The binder covers a stretch of a helix-turn-helix domain containing protein from an uncultured Caudovirales phage. That surface includes a glycine-rich loop, the partly hydrophobic face of the helix after it, and a second loop leading into a helix that bears arginines. The binder is a helical miniprotein of 90 residues.

Target sequence: MGKLLKQIEATPVNGGGLKSTVDLAIQSMQGEDREDLVCALRNPTISASVISQVLKENDCNISRTAILRWRNREGI

Starting binder sequence: SPEALGAIMVPFLLNVYNKYADEIDRYVEENSAEELSLENVEKYKNYLRRERDEYLKIVPEGYHDILREVFIELMDHVEDLAEKKRAAAA

All structures and outcomes here are computed, not measured, and each effect reflects how a prediction rates the interface. Mutations are always in the binder. Each variant is built on and compared with the reference, the best design so far, which at first is the starting binder.

What happens with E3Q and Y17E, where Glu3 grazes the target's Ile8 and Thr11, and Tyr17 packs against its Thr21, Asn61 and Ile62 while hydrogen bonding to the backbone of Asn61 and Ser63?

The modelled interface deteriorates sharply, and the binder has no reliable placement. Trading a well-packed ring for a short, charged side chain is the likelier cause, though the two mutations are not separated.

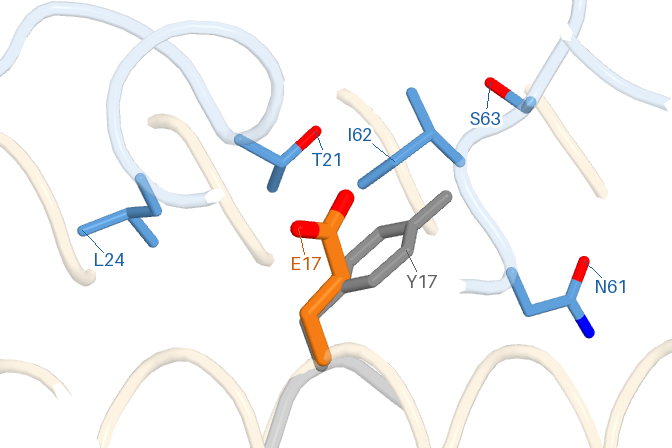
Y17E near the target's Thr21, Asn61, Ile62 and Ser63, with the old side chain gray, the new one orange and target residues blue. In every panel, a dashed line is a polar contact in that particular model; only those that persist from model to model count as bonds in the text.

How does the binder respond to G6R and L38E, at two positions with no steady hold on the target?

The modelled interface improves, and this variant becomes the reference. Arg6, in the first helix, hydrogen bonds to the backbone of the target's Gly16 and lies against Leu18, while Glu38 in the second helix makes no lasting contact. Arginine plausibly suits a glycine-rich loop because it can reach exposed carbonyls, but Glu38 may also contribute.

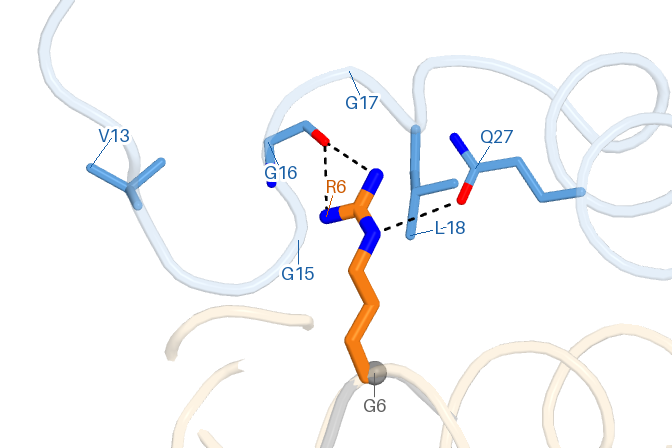
G6R beside the target's Gly15, Gly16 and Leu18.

What about A87R, near the end of the third helix, where Ala87 makes no steady contact?

The modelled interface improves, so Arg87 is carried forward. It makes no steady contact either, and three interactions disappear: binder Tyr17 with the Ser63 backbone, binder Glu69 with Arg69, and binder Val70 with Thr21. The contacts do not explain the gain.

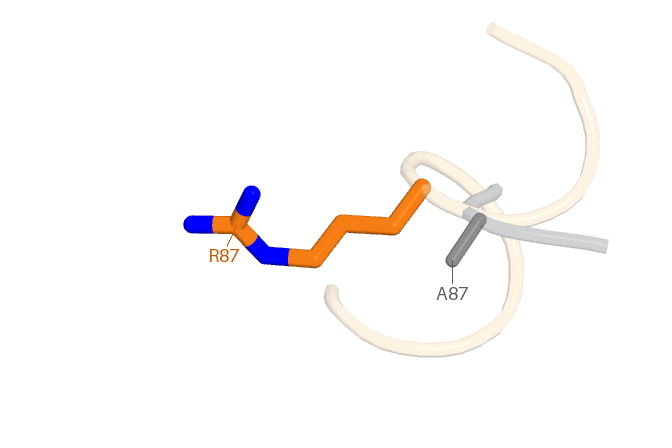
A87R, with no target residue close enough to be drawn.

What comes of N18M with E29A, given that Asn18 hydrogen bonds to the backbone of the target's Asn61 and Glu29 has no regular partner on the target?

A large deterioration of the modelled interface follows, with no dependable pose. Methionine cannot keep that hydrogen bond, and alanine might disturb the binder's own structure, but this pair cannot show which matters.

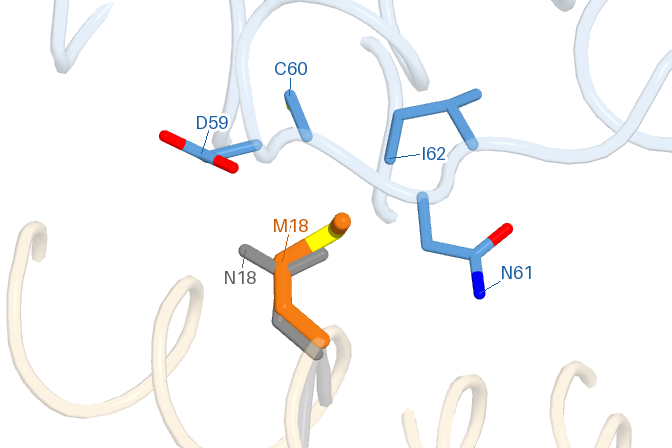
N18M beside the target's Asp59, Cys60, Asn61 and Ile62.

And if N18M, again replacing the bond to the Asn61 backbone, comes with L67A, at a third-helix leucine with no steady target contact?

The modelled interface improves, and both mutations join the reference. Met18 packs against the target's Cys60 and Asn61, while Ala67 makes no steady contact. Binder Arg6 adds a hydrogen bond to the Gly15 backbone, and Tyr17 bonds to both backbone and side chain of Ser63. Some packing by the binder's Val10, Leu13 and Leu14 is lost.

Methionine is evidently acceptable here, so the previous result probably reflects either harm from E29A or a need for L67A alongside it.

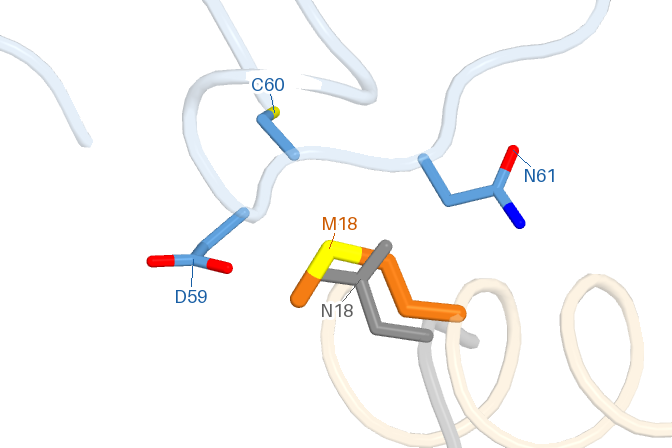
N18M beside the target's Asp59, Cys60 and Asn61.

What is the effect of D76N and K84N, when Asp76 forms a salt bridge with the target's Arg69 and Lys84 sits near the like charge of its Arg64?

The modelled interface deteriorates badly, and no trustworthy pose emerges. Any relief from repulsion may be outweighed by the loss of an acid facing a basic helix, although neither mutation is tested alone.

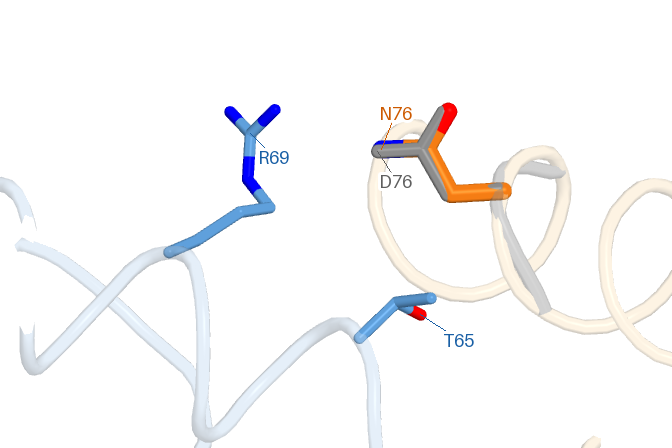
D76N near the target's Thr65 and Arg69.

Where do I66V and H77P lead, with Ile66 nestled against the target's Leu18, Lys19, Ser20 and Leu24, and His77 resting on its Ser63?

They lead to a far poorer modelled interface, without a settled pose. Proline tends to break helices and could distort the third, while valine offers less surface for packing. Either could be responsible.

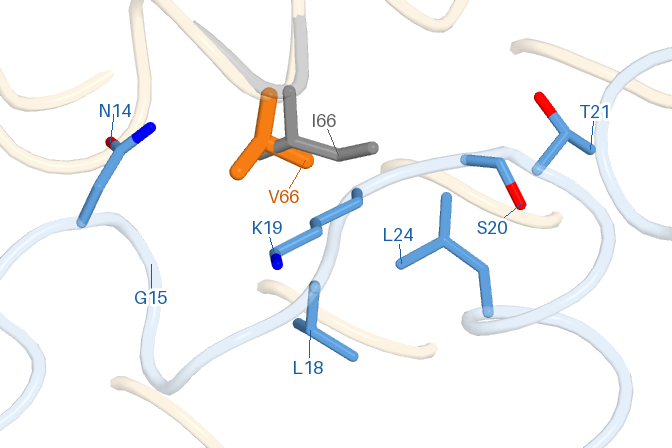
I66V among the target's Leu18, Lys19, Ser20 and Leu24.

How do L14F and D80M fare, replacing a leucine that lies on the target's Leu24 and Ala25 and an aspartate that pairs with its Arg64 and touches Thr65?

The prediction cannot place the binder with confidence, and the modelled interface deteriorates steeply. Phenylalanine may crowd the target's helix, and methionine cannot form the salt bridge. Their shares are unknown.

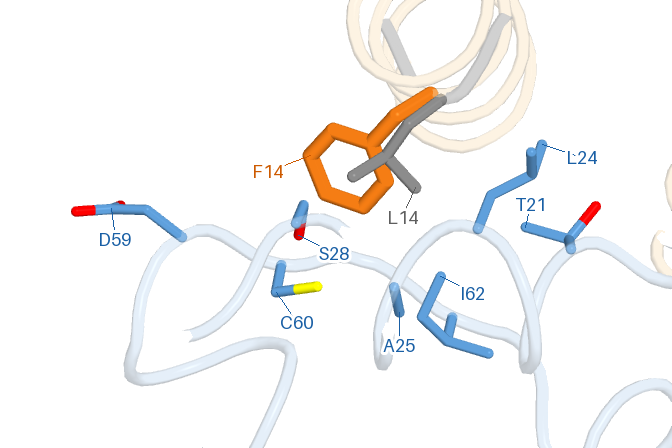
L14F near the target's Leu24, Ala25 and Ser28.

What follows from Y63G and E69M, where the loop residue Tyr63 leans on the target's Gly15 and binder Glu69 once more has a salt bridge to target Arg69?

The modelled interface deteriorates greatly, leaving the pose uncertain. Glycine removes the ring and probably loosens the binder's loop, while methionine removes a charge pair, so there are two plausible causes.

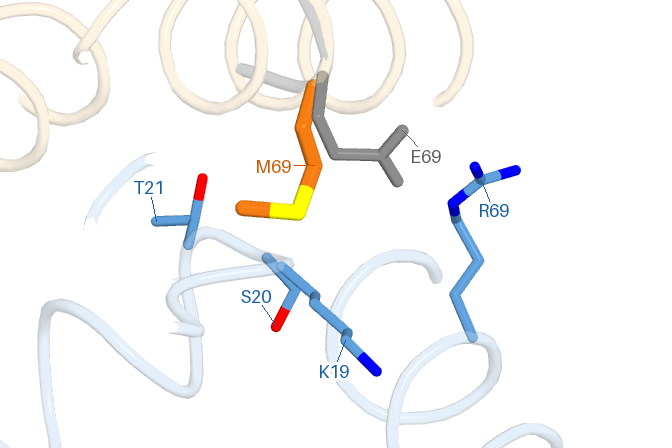
E69M near the target's Lys19, Ser20 and Arg69.

What does E69Y do by itself to that same glutamate, the partner of the target's Arg69?

This single mutation makes the modelled interface deteriorate markedly, with no reliable pose. Both replacements tried here are neutral and larger, which suggests that an acid suits this basic neighbourhood. The bridge itself may not be the whole reason, since the A87R variant improves without it.

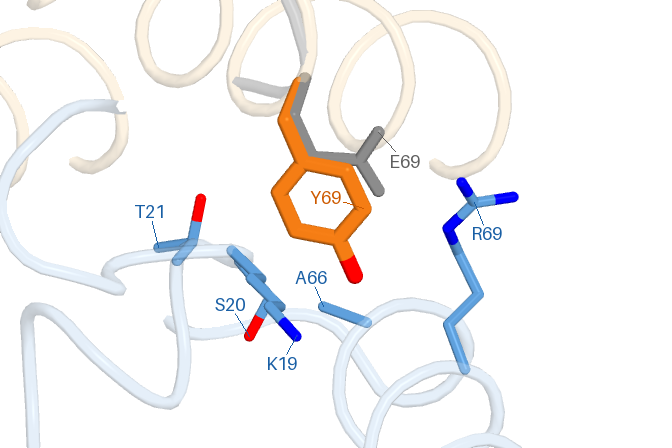
E69Y near the target's Lys19, Ala66 and Arg69.

How do R6F and D22N turn out, when Arg6 bonds to the backbone of the target's Gly15 and Gly16 and packs on Leu18, and Asp22 hydrogen bonds to its Asn61?

The modelled interface deteriorates by a wide margin. Phe6 settles against the target's Val13 instead, and Asn22 has no steady contact. Binder Gly62 also loses its backbone bond to Gly15, and binder Glu73 its contact with Ala66. The design seems to lose polar anchors on both target loops at once.

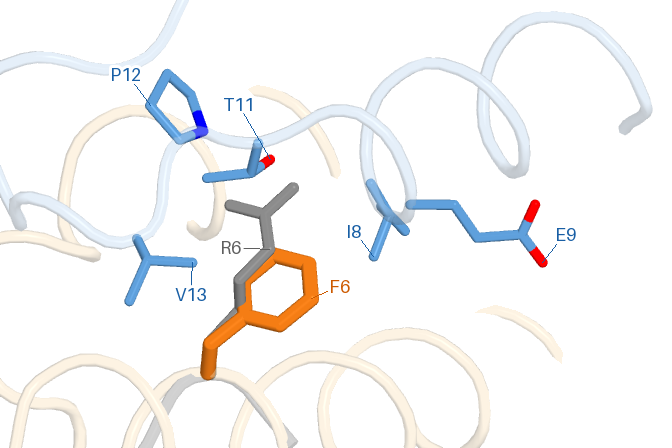
R6F near the target's Thr11, Pro12 and Val13.

What happens when D22S alone replaces the aspartate bonded to the target's Asn61?

No convincing pose remains, and the modelled interface deteriorates severely. Serine may be too short to reach. Since asparagine also loses the contact in the preceding variant, the charged carboxylate may matter as well as the length.

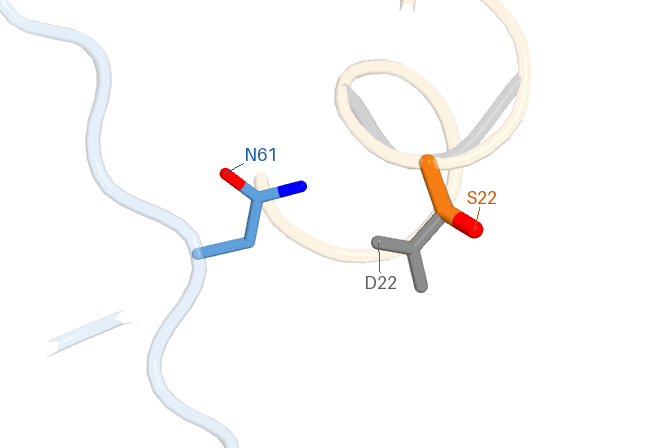
D22S beside the target's Asn61.

What if D22S, at that same partner of Asn61, is combined with M75K, at a third-helix methionine with no steady target contact?

Again the modelled interface deteriorates heavily and the placement is unreliable. D22S does as much alone, so little can be said of Lys75 except that it does not compensate.

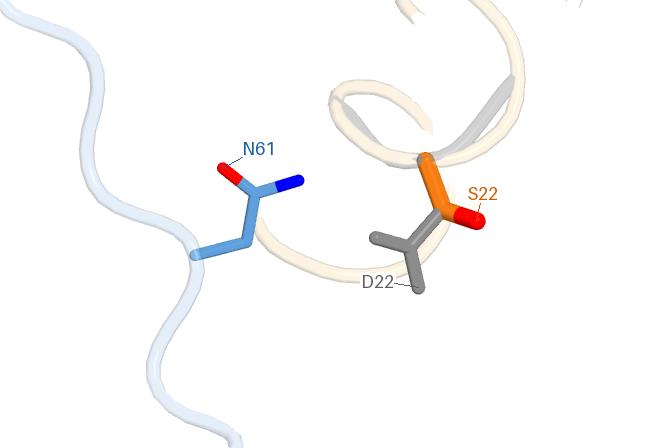
D22S, paired with M75K, beside the target's Asn61.

How is I66Y received at the spot where Ile66 meets the target's Leu18, Lys19, Ser20 and Leu24?

The result is a major deterioration of the modelled interface, with no pose to rely on. This mutation stands alone, and the likely reading is that a long ring with a polar tip does not match a space that suits compact isoleucine.

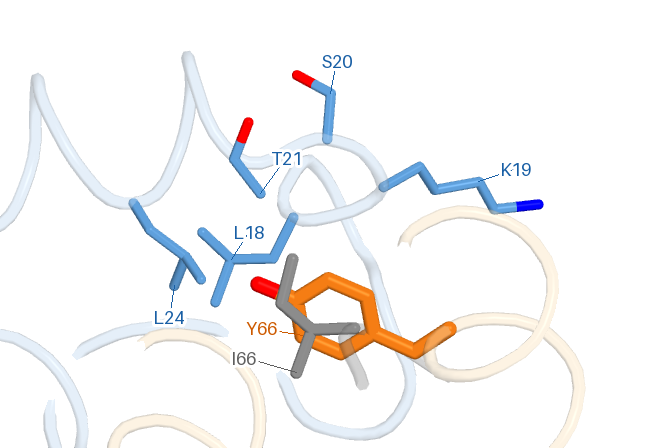
I66Y among the target's Leu18, Lys19, Ser20 and Leu24.

What about R6E with L13G, changing the arginine that holds the target's Gly15, Gly16 and Leu18 and a leucine that only brushes its Leu24?

The modelled interface deteriorates drastically, and the pose is unresolved. Glutamate cannot donate hydrogen bonds to backbone carbonyls, and glycine may destabilize the first helix. Both could play a part.

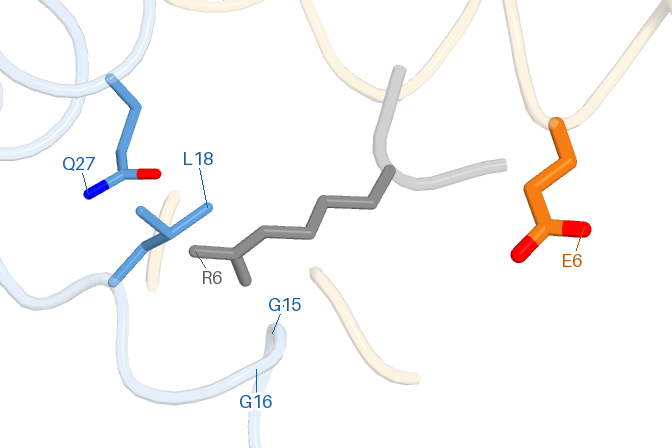
R6E near the target's Gly15, Gly16 and Leu18.

What does R6Q alone make of the arginine's contacts with the target's Gly15, Gly16 and Leu18?

Here too the modelled interface deteriorates strongly, with no secure placement. Glutamine can donate hydrogen bonds, but it is shorter and uncharged. Alongside the phenylalanine and glutamate variants, this suggests that the reference depends on arginine's reach and its positively charged, multi-donor tip.

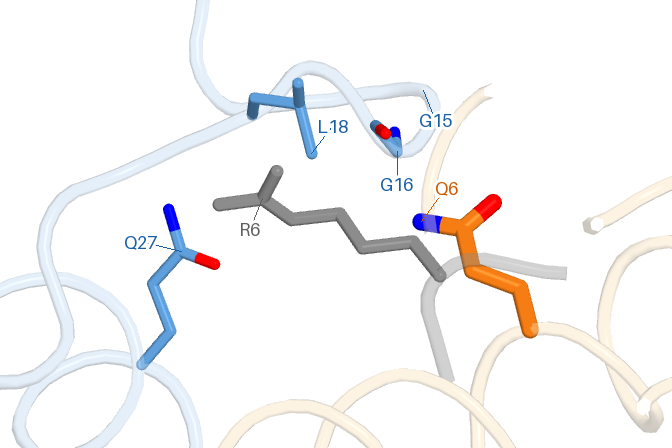
R6Q near the target's Gly15, Gly16 and Leu18.

What results from A67L, restoring leucine at a position with no steady target contact, together with D76E, lengthening the acid paired with the target's Arg69?

The modelled interface deteriorates substantially, and no pose is well supported. The charge is kept, so the longer acid may sit poorly, or Leu67 may undo an arrangement that accommodates the binder's Met18. The second idea would fit both N18M variants but remains unproven.

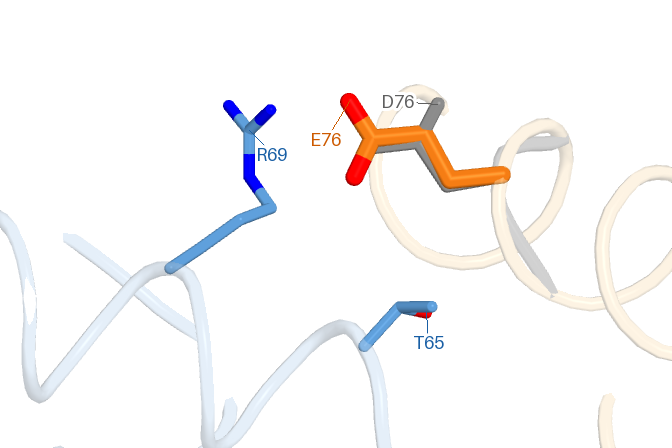
D76E near the target's Thr65 and Arg69.

How do G62D and I72F play out, where loop residue Gly62 shares a backbone hydrogen bond with the target's Gly15 and Ile72 only skims its Arg69?

The modelled interface is essentially unchanged, and the reference stays. Asp62 makes only glancing contact with the target's Asn14 and Gly15, while Phe72 packs against Arg69. Binder Val10 regains contact with Leu18, but binder Glu73 loses Ala66 and Asp76 loses its salt bridge. Gains and losses may cancel, and that bridge appears dispensable in this setting.

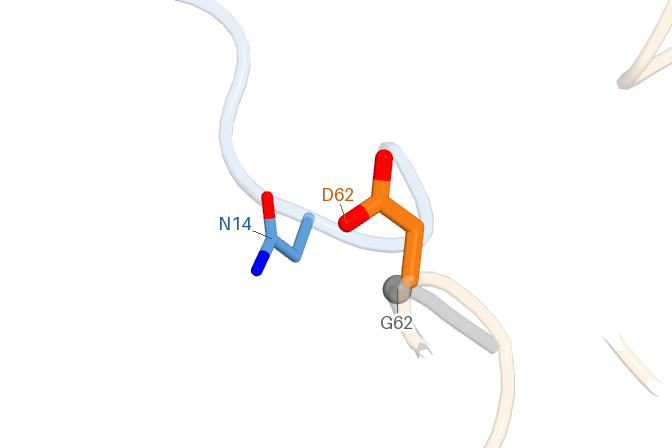
G62D beside the target's Asn14.

What is the outcome of I66L and D80Y, altering the isoleucine set against the target's Leu18, Lys19, Ser20 and Leu24 and the aspartate that meets its Arg64 and Thr65?

The modelled interface deteriorates considerably, with no credible pose. Leucine matches isoleucine in size but branches differently, and tyrosine gives up the salt bridge. Either or both may account for the loss.

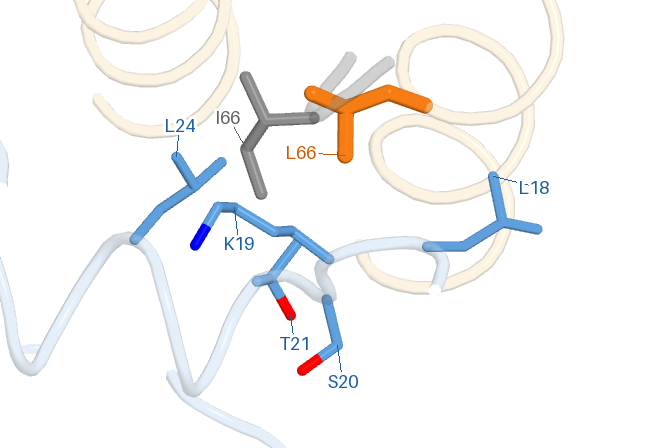
I66L among the target's Leu18, Lys19, Ser20 and Leu24.

The best design overall is therefore the one carrying G6R, L38E, A87R, N18M and L67A. Its modelled interface is confidently predicted and far better than that of the starting binder.

Final binder sequence: SPEALRAIMVPFLLNVYMKYADEIDRYVEENSAEELSEENVEKYKNYLRRERDEYLKIVPEGYHDIAREVFIELMDHVEDLAEKKRRAAA

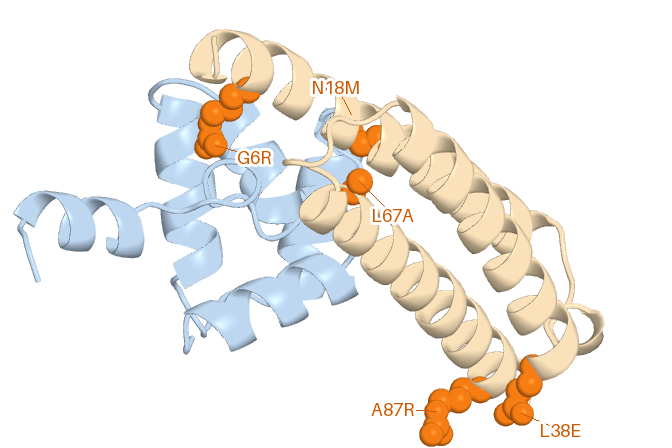
The whole final complex, with the target pale blue, the binder pale orange and the side chains that differ from the start as orange spheres.

What, then, does this target want from a binder?

At the glycine-rich loop, the predictions favor arginine at binder position 6, bonding to the backbone of Gly15 and Gly16. Over the target's Leu18 and Leu24, they favor a patch of aliphatic side chains, supplied by Val10, Leu14 and Ile66. Around the target's Cys60 to Ser63, they favor a ring that both packs and hydrogen bonds at Tyr17 and an acid at Asp22, with Met18 accepted in the company of Ala67. Facing the target's Arg69 and Arg64, they favor acids at Glu69, Asp76 and Asp80. Binder Asp25, paired with Lys56, and Glu73, bonded to Thr21, also carry the modelled interface but are never varied.

The clearest things to avoid, each shown by a single mutation, are glutamine at binder position 6, serine at 22, and tyrosine at 66 or 69. Paired mutations also caution, less firmly, against removing the ring at 17 or the acids at 76 and 80, and against proline or glycine within the contacting helices. Positions away from the target deserve attention too, since Arg87 improves the prediction without any steady contact.